Client: The target is GldD, a gliding motility lipoprotein from Flavobacteriales: MKRIFFLAVLFLGCQYQTPKPNAALALSYPVAQYNDFIPDKCAYRFMYNEVSTPVRLSSCGITLDYPLLKAKVYVTYFDLSKTSLDTLFMDFEKRVKIFGKGTQRINENNYEDKRKEVLGSCVTLIGDSPSNLHFFATDTKSHFISGSLLFSAAPNYDSLAPAIIYIRNDIQKILETLSWQ

The starting design is a 72-residue minibinder: EDIEELLEELEELAPDIAEGAKALVKDFLRQIEDDADDDDDDDDDDDEDREALLEVVKEILKQLLAWVKRRR

This is the structural model for those sequences.
């Protein structure tokens, strides 16, 4: 009887041993709450996570500063009457190819909203890279936006993956809420 | 810190990353060129805008360089 009870305790011990790392990481990050970003005299708007701070550059480019994650998303905007779509796509593909070199996997998550004329993609580079997230959005005729994630001093092992996923969800929200003016 | 010096150091340590850095900062440098072509006569705003874009370029290059140095 004592041996049977001891074996049952061992089974319970194995089950209580580990909370999942993903659950602990989810508790470390705030639940995303999104606000409107509507820059004056720019041809776009979208929603951003309130833990980030959009900082407008001289044109309609911005930086999304994530101080809690020691990260920034650098975003550029181009008028396709001044810069060709083919050039911007080629530059985007070059960045993804170079920064994705030596990573384990490249995930592309495509997005299209024909009513709003938004065609975009969020590319996640799985593995060791200085820039794990890249995205673009365009209407293919007038507007092109792209962005890239950089960490300032973060560790570059598995400890970055939760922050990358958190910011990727925000980028998906940007694509889903993007409207051209 | 000079943008050319940062790029040269990055190219010596990691030519692949230096090529990626050039592709990434090219968009910001293109913005500086486009703003100059608009022929606006607001000189003070142009200087502040150009300096802000150049500081972003320096920040990107420093972050990439720091990443490379951690791997050595």
């Amino acid at each position: 009887m004592k041996r049977i009870f001891f074996l049952a305790v061992l089974f319970l011990g194995c089950q209580y041993q580990t909370p999942k790392p993903n659950a602990a990481l989810a508790l470390s990050y705030p639940v995303a709450q999104y606000n409107d970003f509507i820059p004056d005299k720019c041809a776009y708007r979208f929603m951003y996570n309130e833990v980030s701070t959009p900082v407008r550059l001289s044109s309609c480019g911005i930086t999304l500063d994530y101080p809690l994650l020691k990260a920034k998303v650098y975003v550029t905007y181009f008028d396709l009457s001044k810069t060709s779509l083919d050039t911007l796509f080629m530059d985007f593909e070059k960045r993804v190819k170079i920064f994705g070199k030596g990573t384990q996997r490249i995930n592309e998550n495509n997005y299209e909203d024909k009513r709003k004329e938004v065609l975009g993609s969020c590319v996640t580079l799985i593995g060791d890279s200085p820039s794990n997230l890249h995205f673009f959005a365009t209407d293919t005729k007038s507007h092109f936006i792209s962005g890239s994630l950089l960490f300032s001093a973060a560790p570059n092992y598995d400890s970055l993956a939760p922050a990358i996923i958190y910011i990727r969800n925000d980028i998906q929200k940007i694509l889903e809420t993007l409207s051209w003016q | 810190e000079d943008i050319e010096e940062l790029l040269e150091e990055l190219e010596e340590l990691a030519p692949d990353i230096a090529e990626g850095a050039k592709a990434l900062v090219k968009d910001f440098l293109r913005q500086i060129e486009d703003d100059a072509d608009d022929d606006d006569d607001d000189d003070d705003d142009d200087d502040e805008d150009r300096e802000a874009l150049l500081e972003v370029v320096k920040e990107i290059l420093k972050q990439l360089l720091a990443w490379v140095k951690r791997r050595r």

Where does it sit?

Consultant: Its second and third helices cover a target sheet carrying Leu57, Tyr74, Thr76 and Leu150, a neighboring helix carrying Asp91, Lys94, Arg95 and Phe99, and the loop around Pro130. All structures and binding changes here are computed predictions, not laboratory measurements.

Client: What does A52E do?

Consultant: Predicted affinity is essentially unchanged, so the starting design remains the parent sequence, which mutations build on. The binder's Ala52 has no steady contact, and glutamate only grazes the target's Arg56 and Leu57, forming no salt bridge.

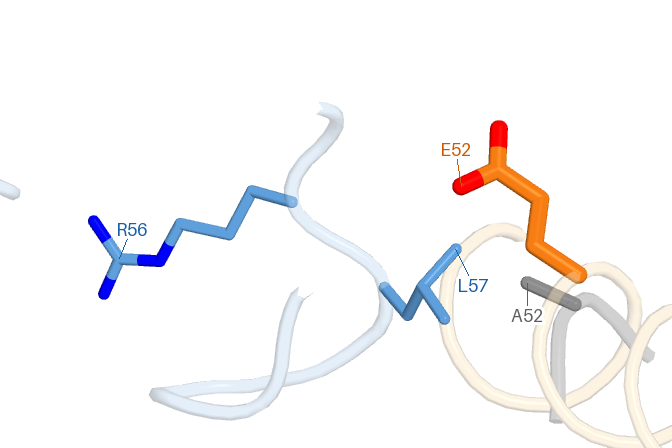
A52E beside target Arg56 and Leu57, with the old side chain gray, the new one orange and target residues blue. Each close-up shows one of several predicted models, with close polar atoms joined by dashes; the text goes by what most predictions agree on, which may be fewer bonds.

Client: And D27N?

Consultant: This mutant is predicted to bind more weakly and is dropped. In the binder's second helix, Asp27 rests on the target's Thr76 and Phe78 and forms a salt bridge with Arg95. Asparagine keeps only Phe78. The bridge apparently outweighs the cost of an acid sitting near target Asp91.

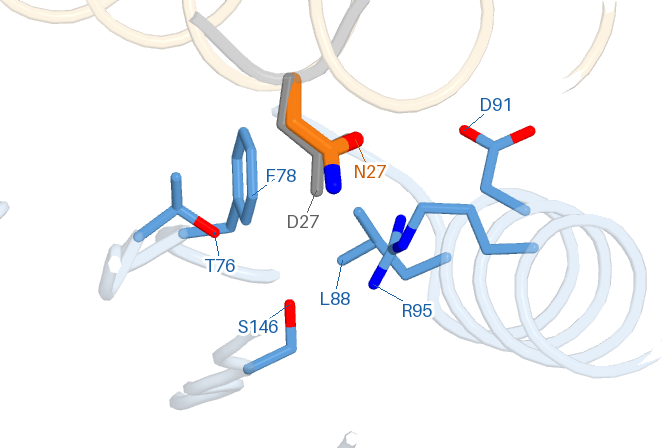
D27N with target Thr76, Phe78, Asp91 and Arg95.

Client: How about L24I, Q31R and D35N together?

Consultant: Predicted affinity decreases, so the parent sequence stands. The binder's Ile24 adds target Phe99 and Ser148 to leucine's contact with Arg95. But Arg31 loses glutamine's contacts with target Ser59 and Phe78, and Asn35 gives up a faint touch on Ser58 and Ser59. Binder Asp27 also loses its salt bridge, a possible cause that no single mutation can be blamed for.

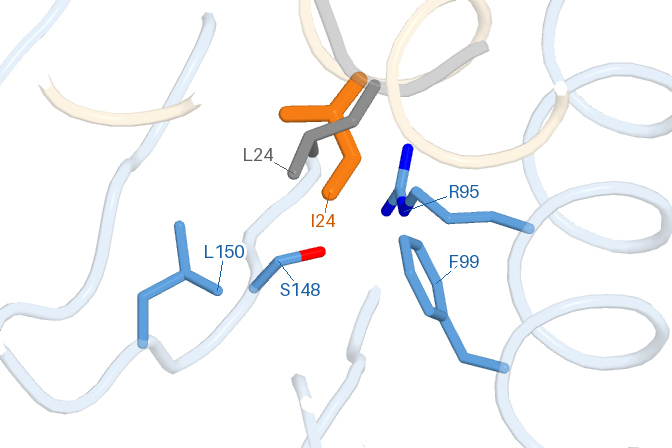
L24I with target Arg95, Phe99, Ser148 and Leu150.

Client: What happens with Q63E?

Consultant: Predicted affinity increases, and this mutant becomes the parent sequence. Position 63, in the binder's third helix, stays against the target's Ser152 but trades a hydrogen bond with Tyr74 for one with the Ala153 backbone. A carboxylate is a good acceptor for backbone NH groups, which may help. Binder Asp35 also gains a hydrogen bond to target Ser59.

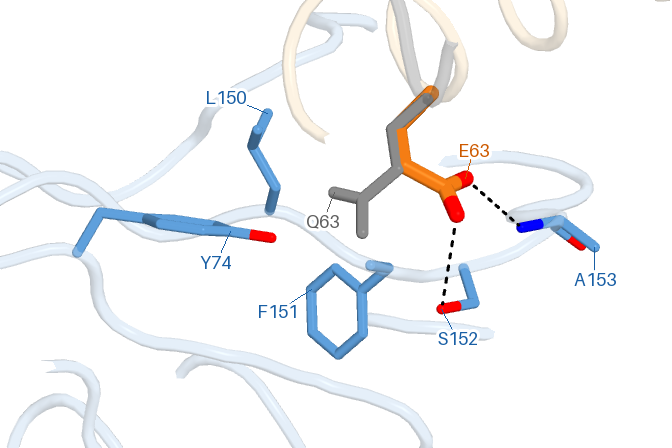
Q63E with target Tyr74, Ser152 and Ala153.

Client: What about A23L, F28Y and A66Q?

Consultant: The mutant is predicted to bind more tightly, and all three join the parent sequence. The binder's Leu23 spreads across target Asp91, Lys94 and Arg95, where alanine met only the last two. Tyr28 leans on target Leu57 instead of phenylalanine's Tyr74 and Thr76, and Gln66 brushes target Ser152. Leucine covering the carbon stems of charged side chains is a plausible benefit, but the credit cannot be divided.

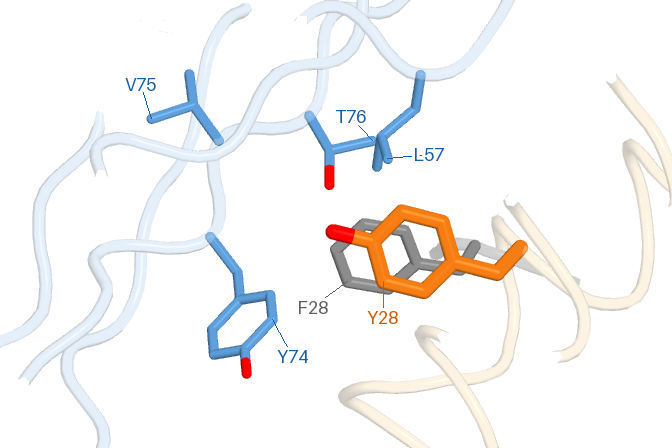
F28Y with target Leu57, Tyr74, Val75 and Thr76.

Client: And K69E?

Consultant: Predicted binding holds level, and the parent sequence keeps lysine. Neither side chain at this third-helix position steadily contacts the target, which probably explains why reversing the charge matters so little.

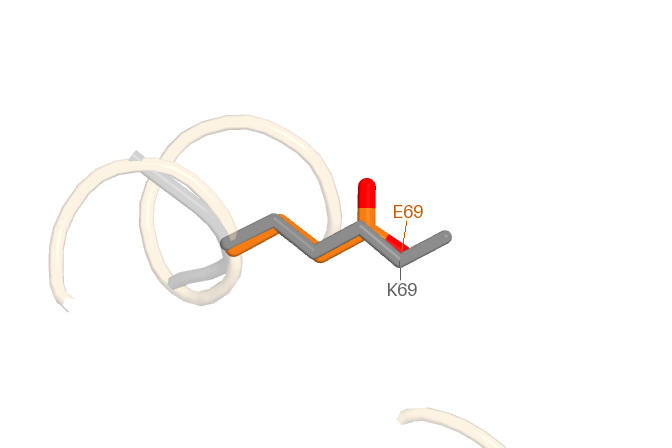
K69E, with no target residue near enough to draw.

Client: What do L24M, E59K and E63R do?

Consultant: They leave predicted affinity about where it is, and none is kept. The binder's Met24 retains target Arg95 and Phe99 and reaches Leu150, while Arg63 adds packing and a backbone hydrogen bond at target Phe151. Lys59, however, replaces glutamate's salt bridge to target Lys72 with like charges side by side, and loses the hydrogen bond to Tyr74. Gains and losses may cancel.

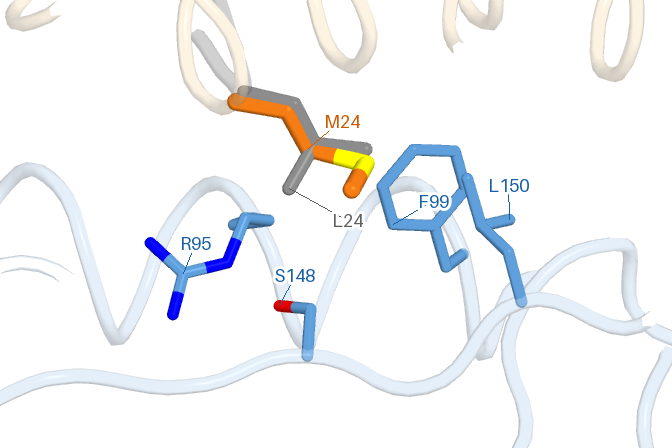
L24M with target Arg95, Phe99 and Leu150.

Client: How do L24E and D37E fare?

Consultant: There is no appreciable change in predicted affinity, so the parent sequence stays. The binder's Glu24 preserves leucine's packing on target Arg95 and Phe99, adding a salt bridge to Arg95 and a hydrogen bond to Ser148. These may just repay the cost of taking a charge out of water. Binder position 37 makes no steady contact either way.

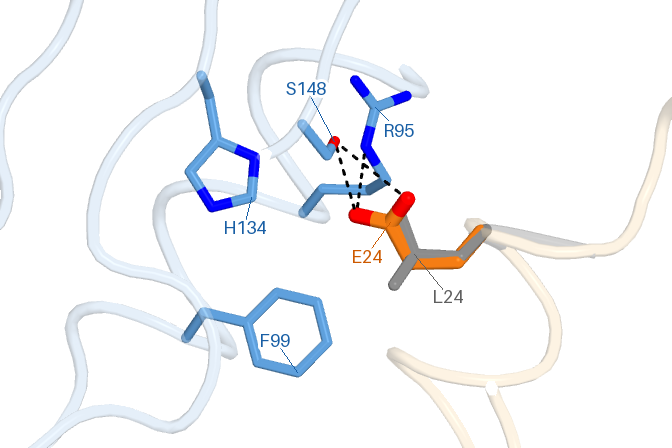
L24E with target Arg95, Phe99 and Ser148.

Client: And I17A, Q31D and L64W?

Consultant: Predicted affinity decreases sharply, and the mutant is discarded. In the parent sequence, Ile17 and Leu64 both touch the target's Pro130, Ile17 also meets Phe99, and Gln31 hydrogen-bonds to target Ser58. Shrinking one hydrophobic residue while enlarging the other could spoil that fit, but the mutant has no reliable pose from which to read the cause.

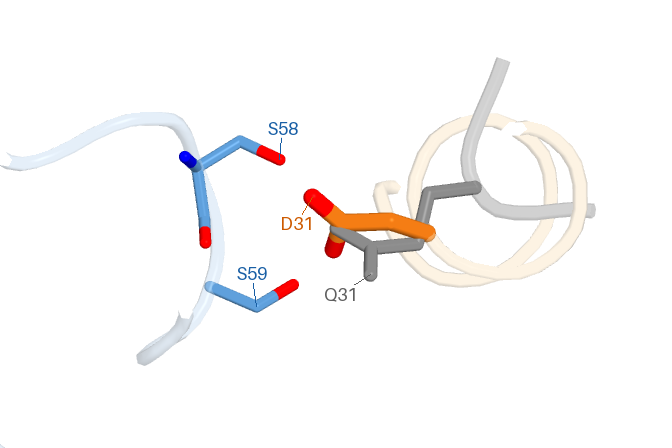
Q31D near target Ser58 and Ser59, with the mutant overlaid on the parent sequence's pose.

Client: What about Q31K alone?

Consultant: It is predicted to bind about as tightly as the parent sequence, which keeps glutamine. Lysine exchanges a hydrogen bond to the target's Ser58 for packing against Ser59, suggesting that this bond is replaceable.

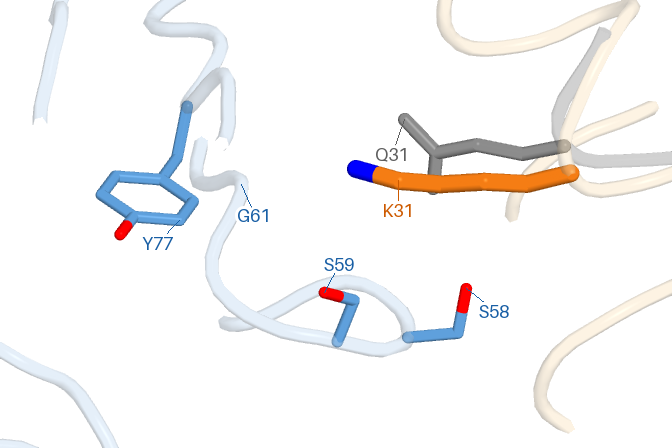
Q31K with target Ser58 and Ser59.

Client: What comes of E19Q, L23F and D49G?

Consultant: This mutant is predicted to bind more weakly and is set aside. The binder's Gln19 touches target Ile98 as glutamate does, and Phe23 adds Ile98 to leucine's contacts. Gly49 almost loses aspartate's contact with target Ser58, and glycine tends to loosen a helix. That could be the cost, though the contacts, which include gains elsewhere, do not settle it.

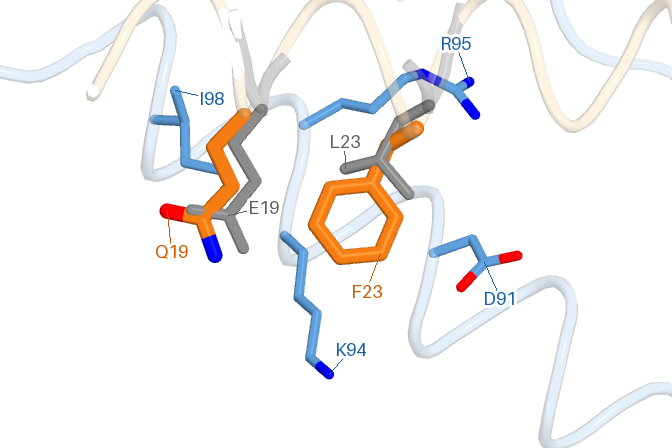
L23F and E19Q with target Asp91, Lys94, Arg95 and Ile98.

Client: And E63D?

Consultant: Predicted affinity barely moves, so glutamate stays. The shorter acid still lies against the target's Ser152, suggesting some freedom in side-chain length here.

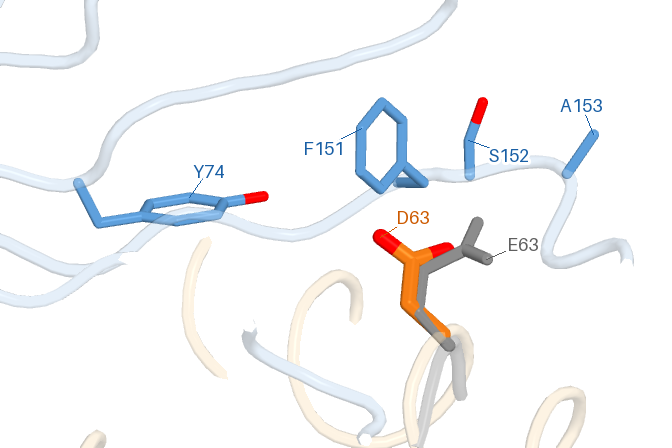
E63D with target Tyr74, Phe151, Ser152 and Ala153.

Client: What does L24Q do?

Consultant: It decreases predicted affinity, and the parent sequence keeps leucine. The binder's Gln24 stays on target Arg95 and hydrogen-bonds to Ser148, but lets go of Phe99. Glutamate keeps that ring contact and also pairs with Arg95, so a hydrogen bond alone seems too little compensation for losing hydrophobic packing.

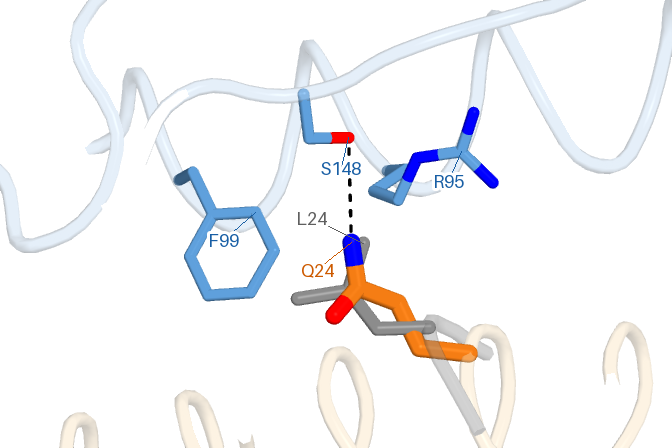
L24Q with target Arg95, Phe99 and Ser148.

Client: How about D34I with R70A?

Consultant: Predicted affinity increases, and both enter the parent sequence. The binder's Asp34 has no steady contact, whereas isoleucine packs against target Phe78 and Lys82. Ala70 gives up arginine's hydrogen bond to the target's Ala154 backbone, and binder Asp27 gains one to target Thr76. Covering the Phe78 ring is a likely benefit, although neither mutation is tested alone.

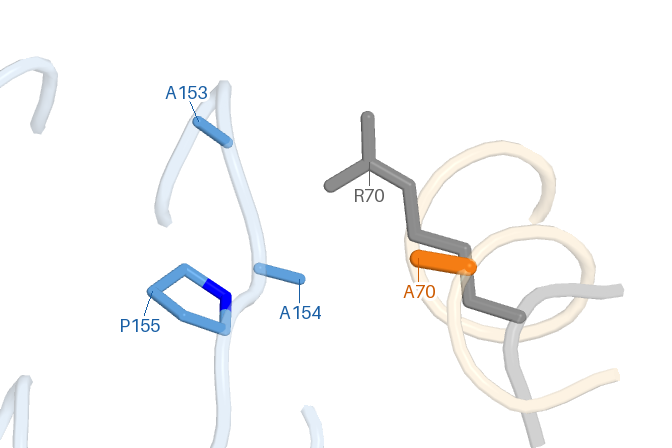
R70A with target Ala153, Ala154 and Pro155.

Client: And A18Y?

Consultant: Predicted binding is much the same, so it is not carried forward. Neither alanine nor tyrosine at this second-helix position steadily touches the target, so the ring seems to have nothing to work on.

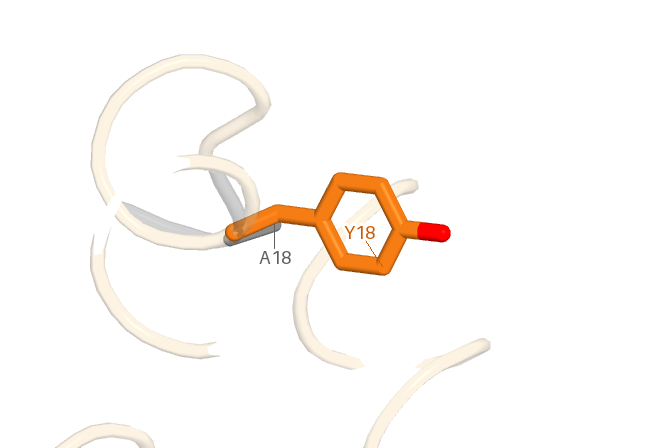
A18Y, with no target residue within drawing range.

Client: What happens with I34M and D49L?

Consultant: The pair is predicted to bind more weakly, leaving the parent sequence in place. The binder's Met34 keeps target Lys82 but loses Phe78. Leu49 rests on target Ser58 and Ser59 but cannot make aspartate's hydrogen bond to Ser58. Either loss could be responsible.

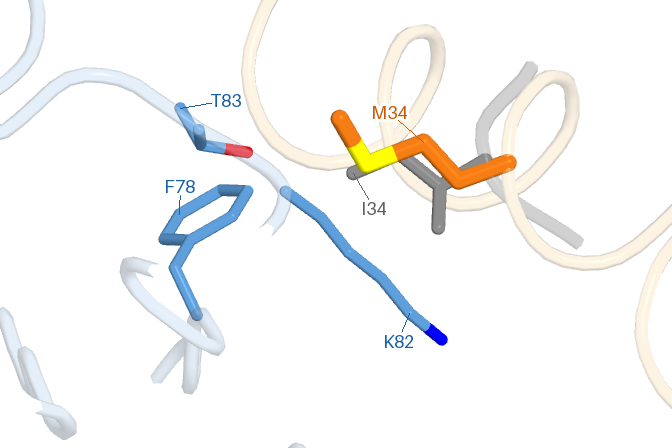
I34M with target Phe78, Lys82 and Thr83.

Client: What about Y28H and E63N?

Consultant: Predicted affinity decreases, and neither is kept. The binder's His28 touches target Thr76 just as tyrosine does. Glu63 now packs against and hydrogen-bonds to target Tyr74, whereas asparagine only skims that area. Binder Asp27 also loses its hydrogen bond to Thr76. Looser contact along the sheet may explain the decrease, with either mutation contributing.

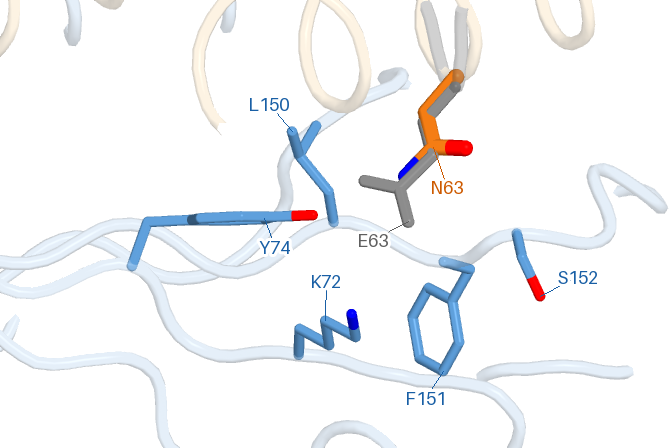
E63N with target Tyr74, Leu150, Phe151 and Ser152.

Client: And L24Y with D27N?

Consultant: This mutant is predicted to bind far more weakly and is dropped. The binder's Tyr24 keeps target Arg95 but loses Phe99. Asn27 loses both the Arg95 salt bridge and the Thr76 hydrogen bond, and hardly reaches Phe78. D27N alone already lowers predicted affinity in the starting design, and the bulky tyrosine may compound that.

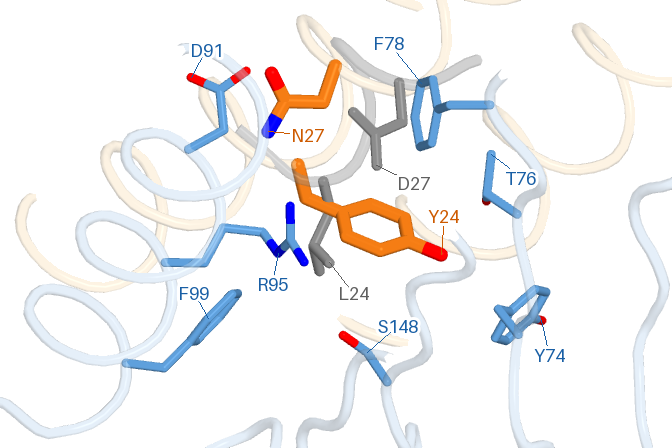
D27N and L24Y with target Thr76, Phe78, Arg95 and Phe99.

Client: Which design comes out best overall?

Consultant: The one carrying A23L, F28Y, D34I, Q63E, A66Q and R70A. It has a confidently modelled interface and is predicted to bind far more tightly than the start. Its sequence is: EDIEELLEELEELAPDIAEGAKLLVKDYLRQIEIDADDDDDDDDDDDEDREALLEVVKEILKELLQWVKARR

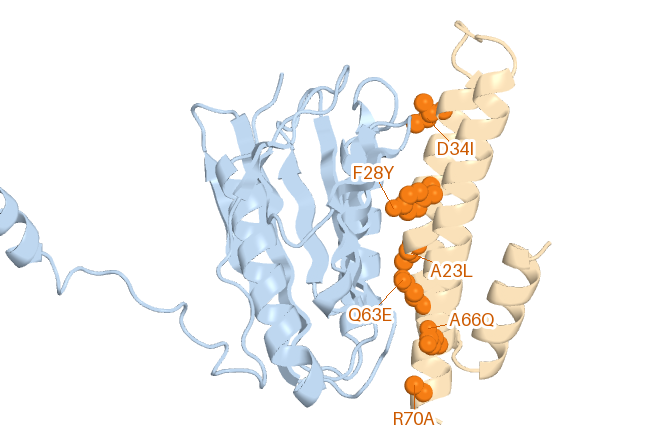
The final complex, with the target pale blue, the binder pale orange and side chains that differ from the start as orange spheres.

Client: So what does this target want from a binder?

Consultant: The predictions favor an acid at binder position 27, pairing with target Arg95, and a flexible or leucine-like side chain at 24 that reaches target Phe99. They also favor Leu23 across the target's Lys94 and Arg95, Tyr28 on Thr76 and Ile34 on Phe78, though these arrive in groups. At binder position 63, glutamate beats glutamine and aspartate does about as well, while arginine is tolerated alongside other mutations.

The modelled interface also rests on binder Val56 and Ile60 against target Tyr74, and binder Ile17, Leu64 and Trp67 around target Pro130. Binder Asp49 hydrogen-bonds to target Ser58. Salt bridges join binder Asp16 to target Lys101, Lys26 and Arg30 to Asp91, Glu59 to Lys72, and Arg71 to Asp128. Most of these are never varied alone.

The predictions argue against asparagine at binder position 27 and glutamine at 24. Less directly, they caution against tyrosine at 24, replacing Asp49, and resizing the residues around target Pro130. Binder positions with little or no contact, such as 18, 52 and 69, show no predicted gain from the substitutions tried.